# Editing a nanobody against S-adenosylmethionine decarboxylase

The target is S-adenosylmethionine decarboxylase from unclassified Alphaproteobacteria, possibly a single domain of it.

Target sequence: MRNTLFPLDDVKKTFDYKKFEKEYFDLKSWGMQTSIDLKKCNPKITKSYNHLKQYLFDLCDIIEMTRFGEPTIITFGEADNVLGYSMTQFIETSLISGHFADETNSAFIDIFSCKVYDPMKAAIFTKTYFESQSCAIGVTFRD

Starting nanobody, numbered sequentially along the chain: DVQLVESGGGLVQPGGSLRLSCAASESIASFVLLAWYRQGPGEQRELVAVIVGESSTDYADSVKGRFTISRDNAKNMVYLLMSNLRPEDTAVYYCNRLNREPWGQGTQVTVSS

The predicted pose of the binder on its target:
Amino acid sequence: MRNTLFPLDDVKKTFDYKKFEKEYFDLKSWGMQTSIDLKKCNPKITKSYNHLKQYLFDLCDIIEMTRFGEPTIITFGEADNVLGYSMTQFIETSLISGHFADETNSAFIDIFSCKVYDPMKAAIFTKTYFESQSCAIGVTFRD
Amino acid sequence: DVQLVESGGGLVQPGGSLRLSCAASESIASFVLLAWYRQGPGEQRELVAVIVGESSTDYADSVKGRFTISRDNAKNMVYLLMSNLRPEDTAVYYCNRLNREPWGQGTQVTVSS
Repeated sequence: MRNTLFPLDDVKKTFDYKKFEKEYFDLKSWGMQTSIDLKKCNPKITKSYNHLKQYLFDLCDIIEMTRFGEPTIITFGEADNVLGYSMTQFIETSLISGHFADETNSAFIDIFSCKVYDPMKAAIFTKTYFESQSCAIGVTFRD
Repeated sequence: DVQLVESGGGLVQPGGSLRLSCAASESIASFVLLAWYRQGPGEQRELVAVIVGESSTDYADSVKGRFTISRDNAKNMVYLLMSNLRPEDTAVYYCNRLNREPWGQGTQVTVSS
């Protein structure tokens, strides 16, 4: 199985949002999705309903997206290796979702929008918010 | 628009220390994310430190263990404490809400013997 996400530290060395945004529009993209994988997050944050709720509010502010309705944050998973919070937040341009694995303090977050946004800003904010030791990022234009 | 004004730069010898300050024109208490950037001659602006909320921080590898970002919401200030400075730290340093216009004038840091 090939890995389609890349270390944030490598991607940010060459990332230029002006060039990214131009490519988005040149390709006539319908939308985009950013996938963010975190390792070794702070469990005091990932296991806290209130911290996850605040993360969603702050992320939307950072990427300039308007929330639609309240977030859903609930515990999922019966097996120890998948147990943790799952979250969703509708936004006016699509949705944000994620799952937090308690066993490893990992997080798997997807940001889907039909409005272009800065994926590097989102990933840096996310990594720092959860105090993660490792962040991988992937970006897909949708068509 | 929030104006962020950088100060505290100067000429320092290698191994020295400086503390940069950033004063905001509005309350920063509601700003979740604040950052320091730097730009060397002919280079692109690069992120060197970020603070999220009160105490969650991250740093570029090149400055980890030498630089410390902090904030004082009561004084409306963001700081960058730089220690063990190296010639490659020479740059104009900027404070920002993570790549948001407008940018300030910056403050020059020059590390030279």

Nothing here is measured: every structure and every effect on binding is a model's prediction.

## Valine 52 to proline

Before ordering valine 52 to proline, should we expect it to hurt binding?

Result: Yes, predicted binding suffers. Proline restricts the backbone and removes an amide hydrogen, which may not suit this spot in CDR2. That is only a guess, because neither design docks convincingly. The starting design remains the parent, the best so far on which each edit is made.

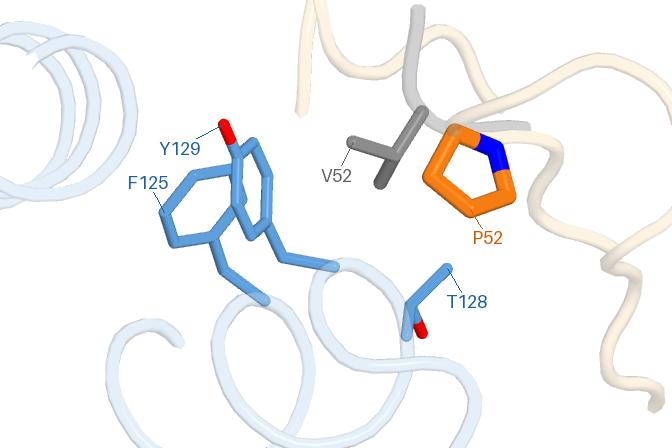
Valine 52 to proline with target Phe125, Thr128 and Tyr129; in close-ups, the old side chain is gray, the new one orange and target residues blue. Only one of the repeated predictions is pictured each time, with dashes for its possible hydrogen bonds; the discussion ignores those that don't recur across predictions.

## Arginine 100 to valine

Which way does predicted affinity move with arginine 100 to valine?

Result: Downward. A long, positive CDR3 side chain becomes small and nonpolar, but the model cannot place either design reliably, so no contact explains the drop. Arg100 stays.

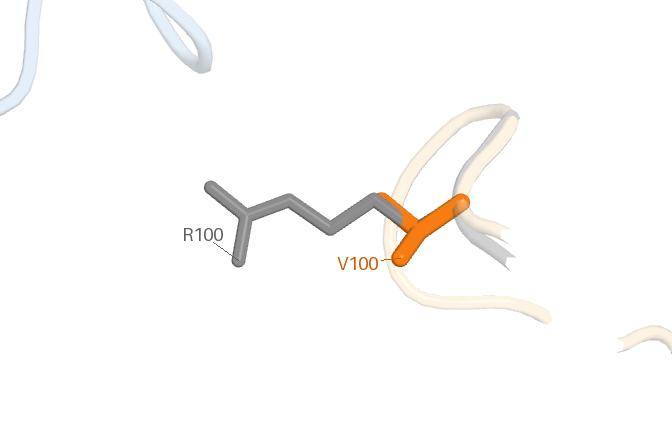
Arginine 100 to valine, with the old binder laid onto the new pose and no target residue close enough to draw.

## Serine 56 to asparagine

Does serine 56 to asparagine improve predicted affinity?

Result: No, it drops. This CDR2 position stays polar and grows a little. The binding geometry is uncertain before and after, leaving the cause unknown, and the parent keeps Ser56.

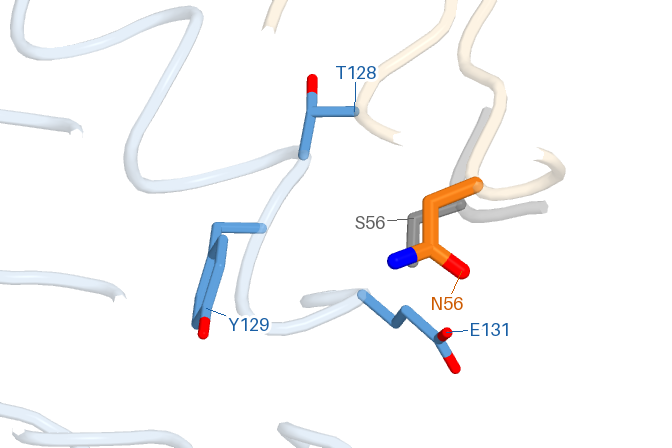
Serine 56 to asparagine, with target Thr128, Tyr129 and Glu131.

## Arginine 100 to leucine

Is modelled binding preserved in the arginine 100 to leucine variant?

Result: No, it is reduced. Like valine, leucine removes the charge without producing a trustworthy complex. Making this position hydrophobic does not appear to be enough, and the edit is dropped.

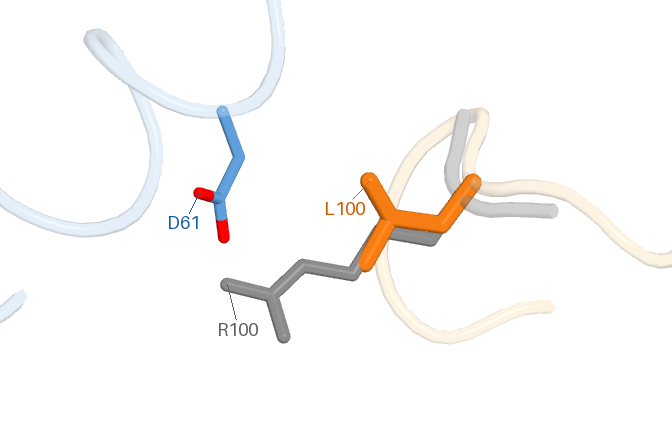
Arginine 100 to leucine near target Asp61, with the old binder laid onto the new pose.

## Leucine 98 to tyrosine

What happens to predicted binding when the binder carries leucine 98 to tyrosine?

Result: It probably deteriorates. Tyrosine brings a bulky ring and a hydroxyl into CDR3, but docking remains too uncertain to say what they meet. The starting design is still the parent.

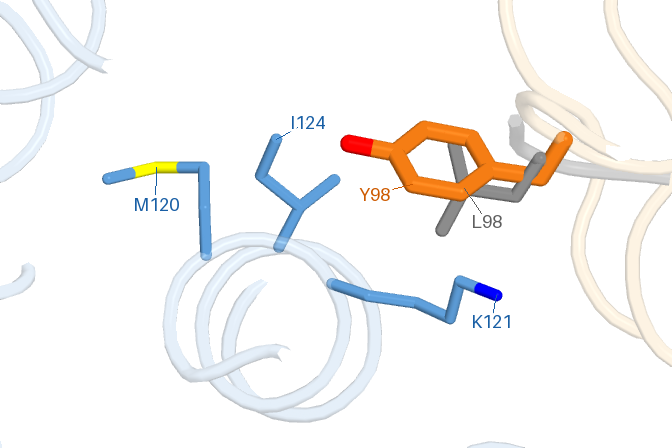
Leucine 98 to tyrosine, with target Met120, Lys121 and Ile124.

## Leucine 33 to methionine

Should we expect leucine 33 to methionine to hurt binding?

Result: No, it is predicted to help. The parent has no dependable placement, whereas the variant settles with Met33, in CDR1, against the target's helical residues Ile62 and Phe125. Methionine is hydrophobic like leucine but unbranched and more flexible, which may let it fit this nonpolar patch. The variant becomes the parent.

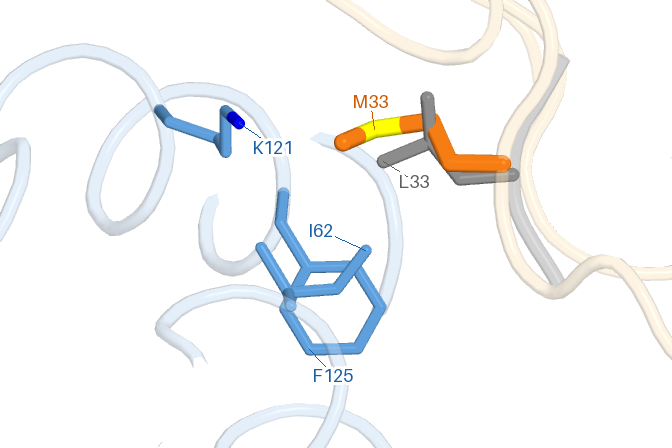
Leucine 33 to methionine, with target Ile62, Lys121 and Phe125.

## Leucine 98 to isoleucine

In which direction does leucine 98 to isoleucine shift computed affinity?

Result: Upward. Leu98 in CDR3 rests against target Lys121, and Ile98 keeps that contact while adding a backbone hydrogen bond to it. The binder's Met33 now reaches Lys121 too, and its Asn99 forms a hydrogen bond with target Asp118. Moving the branch closer to the backbone may help position the loop. Ile98 is carried forward.

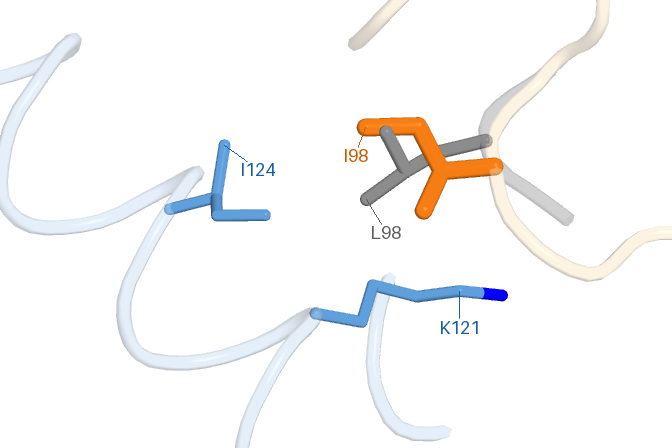
Leucine 98 to isoleucine, with target Lys121 and Ile124.

## Aspartate 58 to isoleucine

Is affinity predicted to improve with aspartate 58 to isoleucine?

Result: No, it falls sharply. The binder's Asp58, in CDR2, makes a salt bridge with target Lys127 and touches Thr128. With isoleucine, the model can no longer place the binder confidently. A hydrocarbon side chain cannot pair with lysine's charge, so the lost bridge is a likely cause. Asp58 stays.

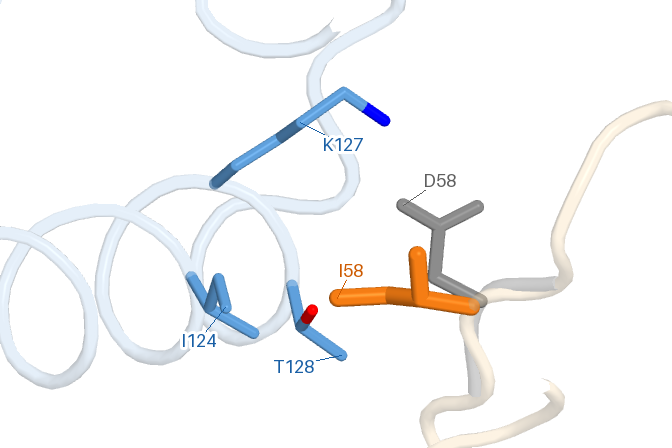
Aspartate 58 to isoleucine, with the variant laid onto the parent's pose beside target Ile124, Lys127 and Thr128.

## Valine 32 to tyrosine

Does the valine 32 to tyrosine variant retain its predicted binding?

Result: No, it is greatly reduced. Val32 in CDR1 nestles against the target's Asp58, Ile62 and Phe125, while the tyrosine variant has no reliable docking. The space beside these helical residues may be too tight for a ring. The edit is discarded.

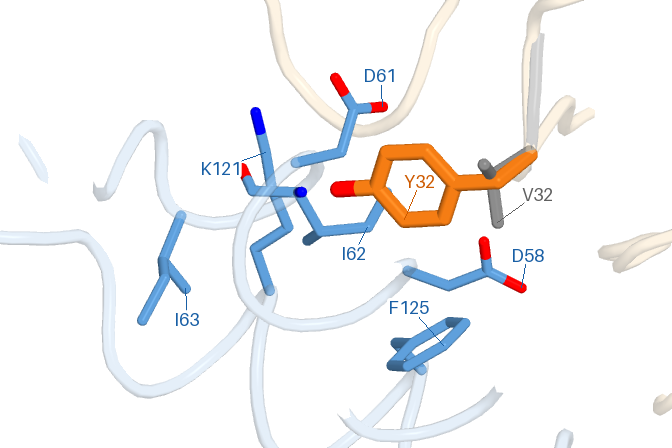
Valine 32 to tyrosine, with the variant laid onto the parent's pose beside target Asp58, Asp61, Ile62, Ile63, Lys121 and Phe125.

## Asparagine 99 to arginine

How does modelled binding respond to asparagine 99 to arginine?

Result: It probably deteriorates a great deal. Asn99 in CDR3 hydrogen-bonds to Asp118 in a target loop. Arginine could in principle pair with that acid, yet the complex becomes uncertain. It may be too long, or its charge may sit badly near target Lys121. The parent keeps Asn99.

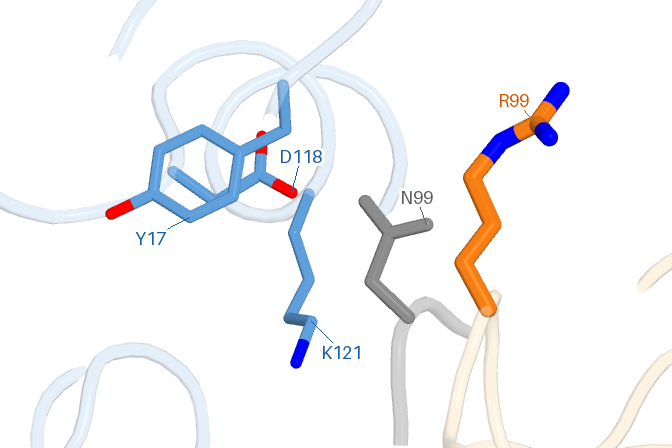
Asparagine 99 to arginine, with target Tyr17, Asp118 and Lys121.

## Serine 56 to glutamate

Before ordering serine 56 to glutamate, should we expect a cost in binding?

Result: Yes, predicted binding suffers badly. Ser56 touches target Thr128 and hydrogen-bonds to Glu131. Glutamate would put a negative charge beside that acid, and repulsion plausibly explains why the variant finds no convincing position. The parent is unchanged.

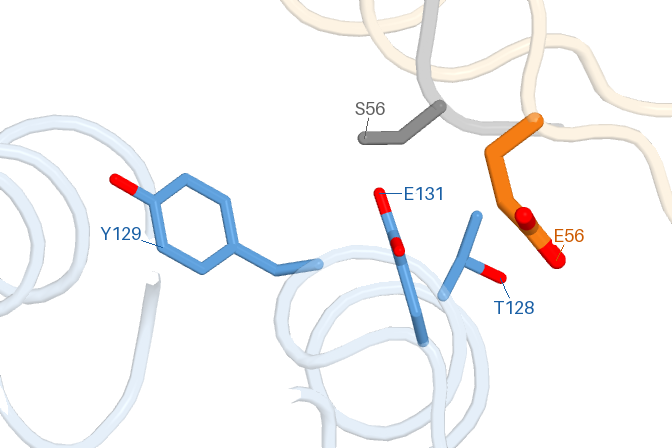
Serine 56 to glutamate, with target Thr128, Tyr129 and Glu131.

## Valine 52 to tyrosine

Where does predicted affinity go with valine 52 to tyrosine?

Result: Steeply downward. In the parent, Val52 sits against Phe125, Thr128 and Tyr129, which line one side of a target helix. Aromatic neighbors might seem to invite another ring, but the variant loses its well-defined placement, perhaps through crowding. Val52 stays.

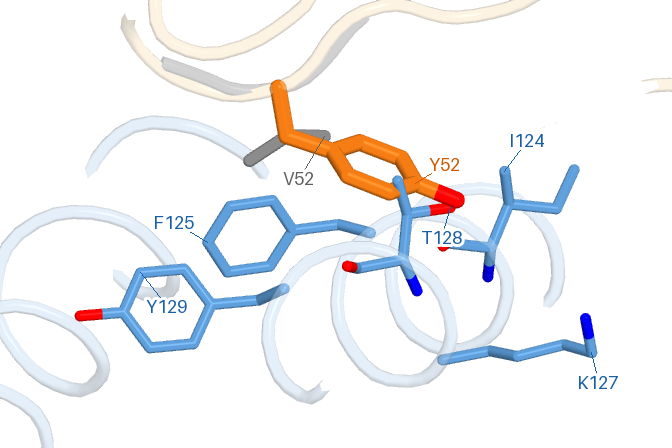
Valine 52 to tyrosine, with the variant laid onto the parent's pose beside target Ile124, Phe125, Lys127, Thr128 and Tyr129.

## Arginine 100 to glutamate

Does arginine 100 to glutamate raise computed affinity?

Result: Yes, by a large margin. Arg100 forms a salt bridge with target Glu64, but also holds its positive charge close to target Lys121. Glu100 gives up the first pairing and forms a salt bridge with Lys121 instead. The binder's Met33 gains contact with target Ile124 and its Ser56 rests against Glu131, although Ile98 loses its backbone hydrogen bond.

Turning repulsion into attraction probably drives the gain. Valine and leucine, tried on the starting design, removed the charge but offered lysine no partner. This variant is the new parent.

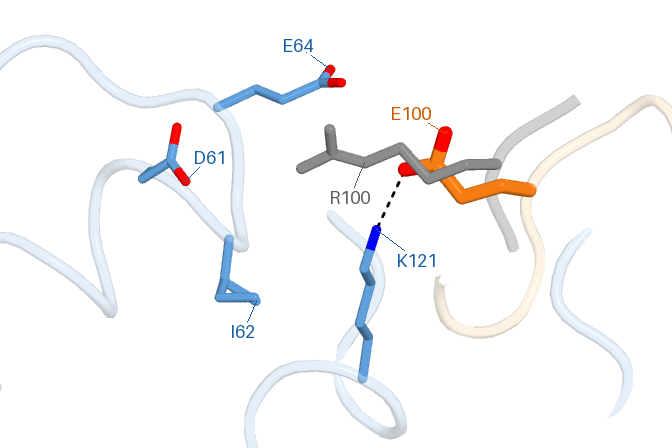
Arginine 100 to glutamate, with target Asp61, Ile62, Glu64 and Lys121.

## Phenylalanine 31 to arginine

Is predicted binding preserved with phenylalanine 31 to arginine?

Result: No, it is much reduced. Phe31 in CDR1 makes no consistent contact with the target, yet replacing it leaves the docking unreliable. The contacts do not explain this, though the ring might support the loop that presents Val32 and Met33. Phe31 stays.

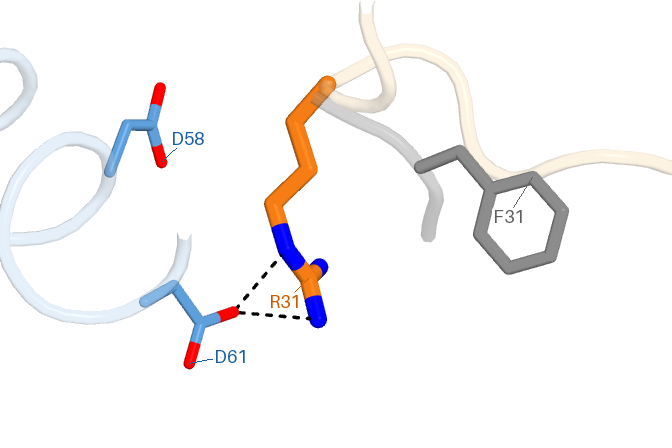
Phenylalanine 31 to arginine, with target Asp58 and Asp61.

## Valine 32 to leucine

What does the model expect when the binder carries valine 32 to leucine?

Result: Binding probably weakens. Leu32 still touches the target's Asp58 and Ile62, but trades Phe125 for Asp61, and the binder's Ser56 no longer rests against target Glu131. Exchanging an aromatic neighbor for a charged one looks like a poor deal for a nonpolar side chain. Together with the tyrosine trial, this suggests that position 32 should stay small, and the parent keeps valine.

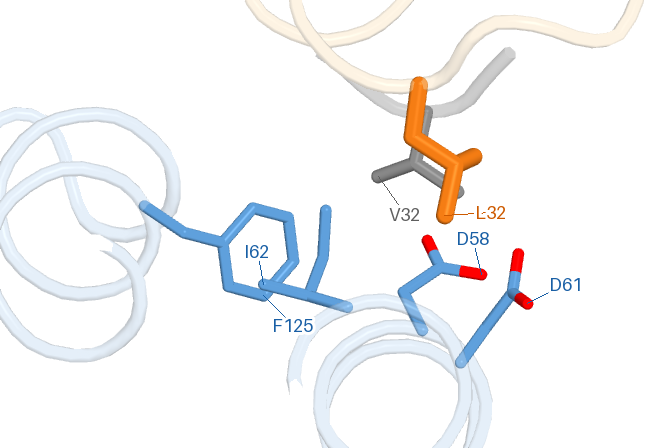
Valine 32 to leucine, with target Asp58, Asp61, Ile62 and Phe125.

## Valine 52 to leucine

Is valine 52 to leucine expected to harm binding?

Result: Yes, predicted binding suffers heavily. Leu52 touches the same target residues as valine: Phe125, Thr128 and Tyr129. Elsewhere, the binder's Met33 loses target Ile124, Val50 loses Thr128, and Ser56 loses its hydrogen bond to Glu131, while Glu101 gains a contact with target Lys18. One extra carbon may be enough to nudge the binder off the helix, so keeping the same neighbors does not guarantee the same fit. The edit is dropped.

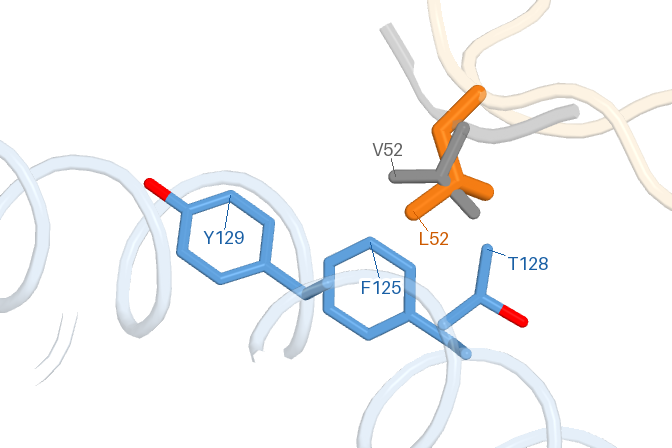
Valine 52 to leucine, with target Phe125, Thr128 and Tyr129.

## Serine 56 to lysine

Which way does modelled affinity move with serine 56 to lysine?

Result: Upward. Ser56 touches target Thr128 and Glu131, hydrogen-bonding to the latter. Lys56 gives those up to lie against target Ile45 and Tyr129, and the binder's Val32 adds a contact with target Asp61. Lysine's long hydrocarbon stem probably supplies packing beyond the reach of serine or asparagine. Unlike glutamate, its charge would also suit nearby Glu131, although no salt bridge appears. Lys56 is kept.

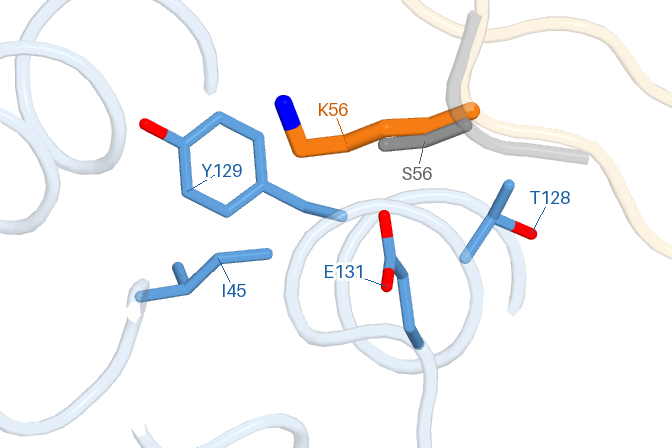
Serine 56 to lysine, with target Ile45, Thr128, Tyr129 and Glu131.

## The best design

The best design combines leucine 33 to methionine, leucine 98 to isoleucine, arginine 100 to glutamate and serine 56 to lysine. It is predicted to bind far better than the starting nanobody, and its interface is modelled with confidence.

Final sequence: DVQLVESGGGLVQPGGSLRLSCAASESIASFVMLAWYRQGPGEQRELVAVIVGESKTDYADSVKGRFTISRDNAKNMVYLLMSNLRPEDTAVYYCNRINEEPWGQGTQVTVSS

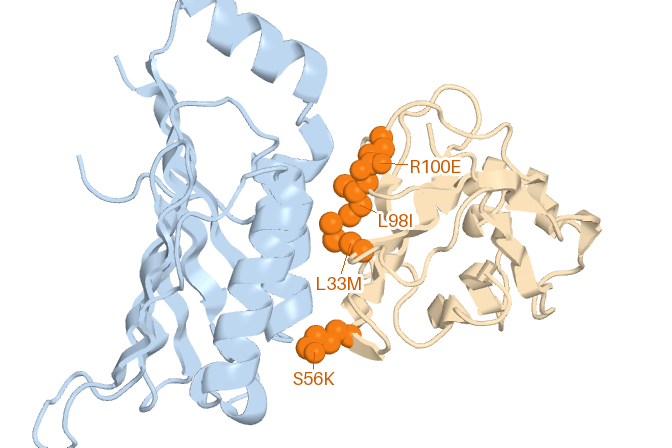
The final complex, with the target pale blue, the binder pale orange and side chains that differ from the start as orange spheres.

## What this target wants from a binder

The predictions favor closely fitted nonpolar side chains over the target's helical patch of Ile62, Ile124, Phe125 and Tyr129. On the binder, that means compact valines at 32 and 52, flexible methionine at 33 and isoleucine at 98, with Leu47 and Val50 also covering target Ile124. A long lysine at 56 extends the packing to target Ile45.

Around this patch, they favor acids facing the target's lysines: binder Asp58 with Lys127, Glu100 with Lys121 and Glu101 with Lys18, though position 101 is never varied. A short, neutral asparagine at 99 supplies a hydrogen bond to target Asp118.

They argue against enlarging binder positions 32 or 52, removing the acid at 58, adding one at 56, or placing arginine at 99 or 100. Phe31 also seems worth keeping despite its lack of steady contact. One like-charge pair remains untested, between the binder's framework Asp61 and the target's Asp9.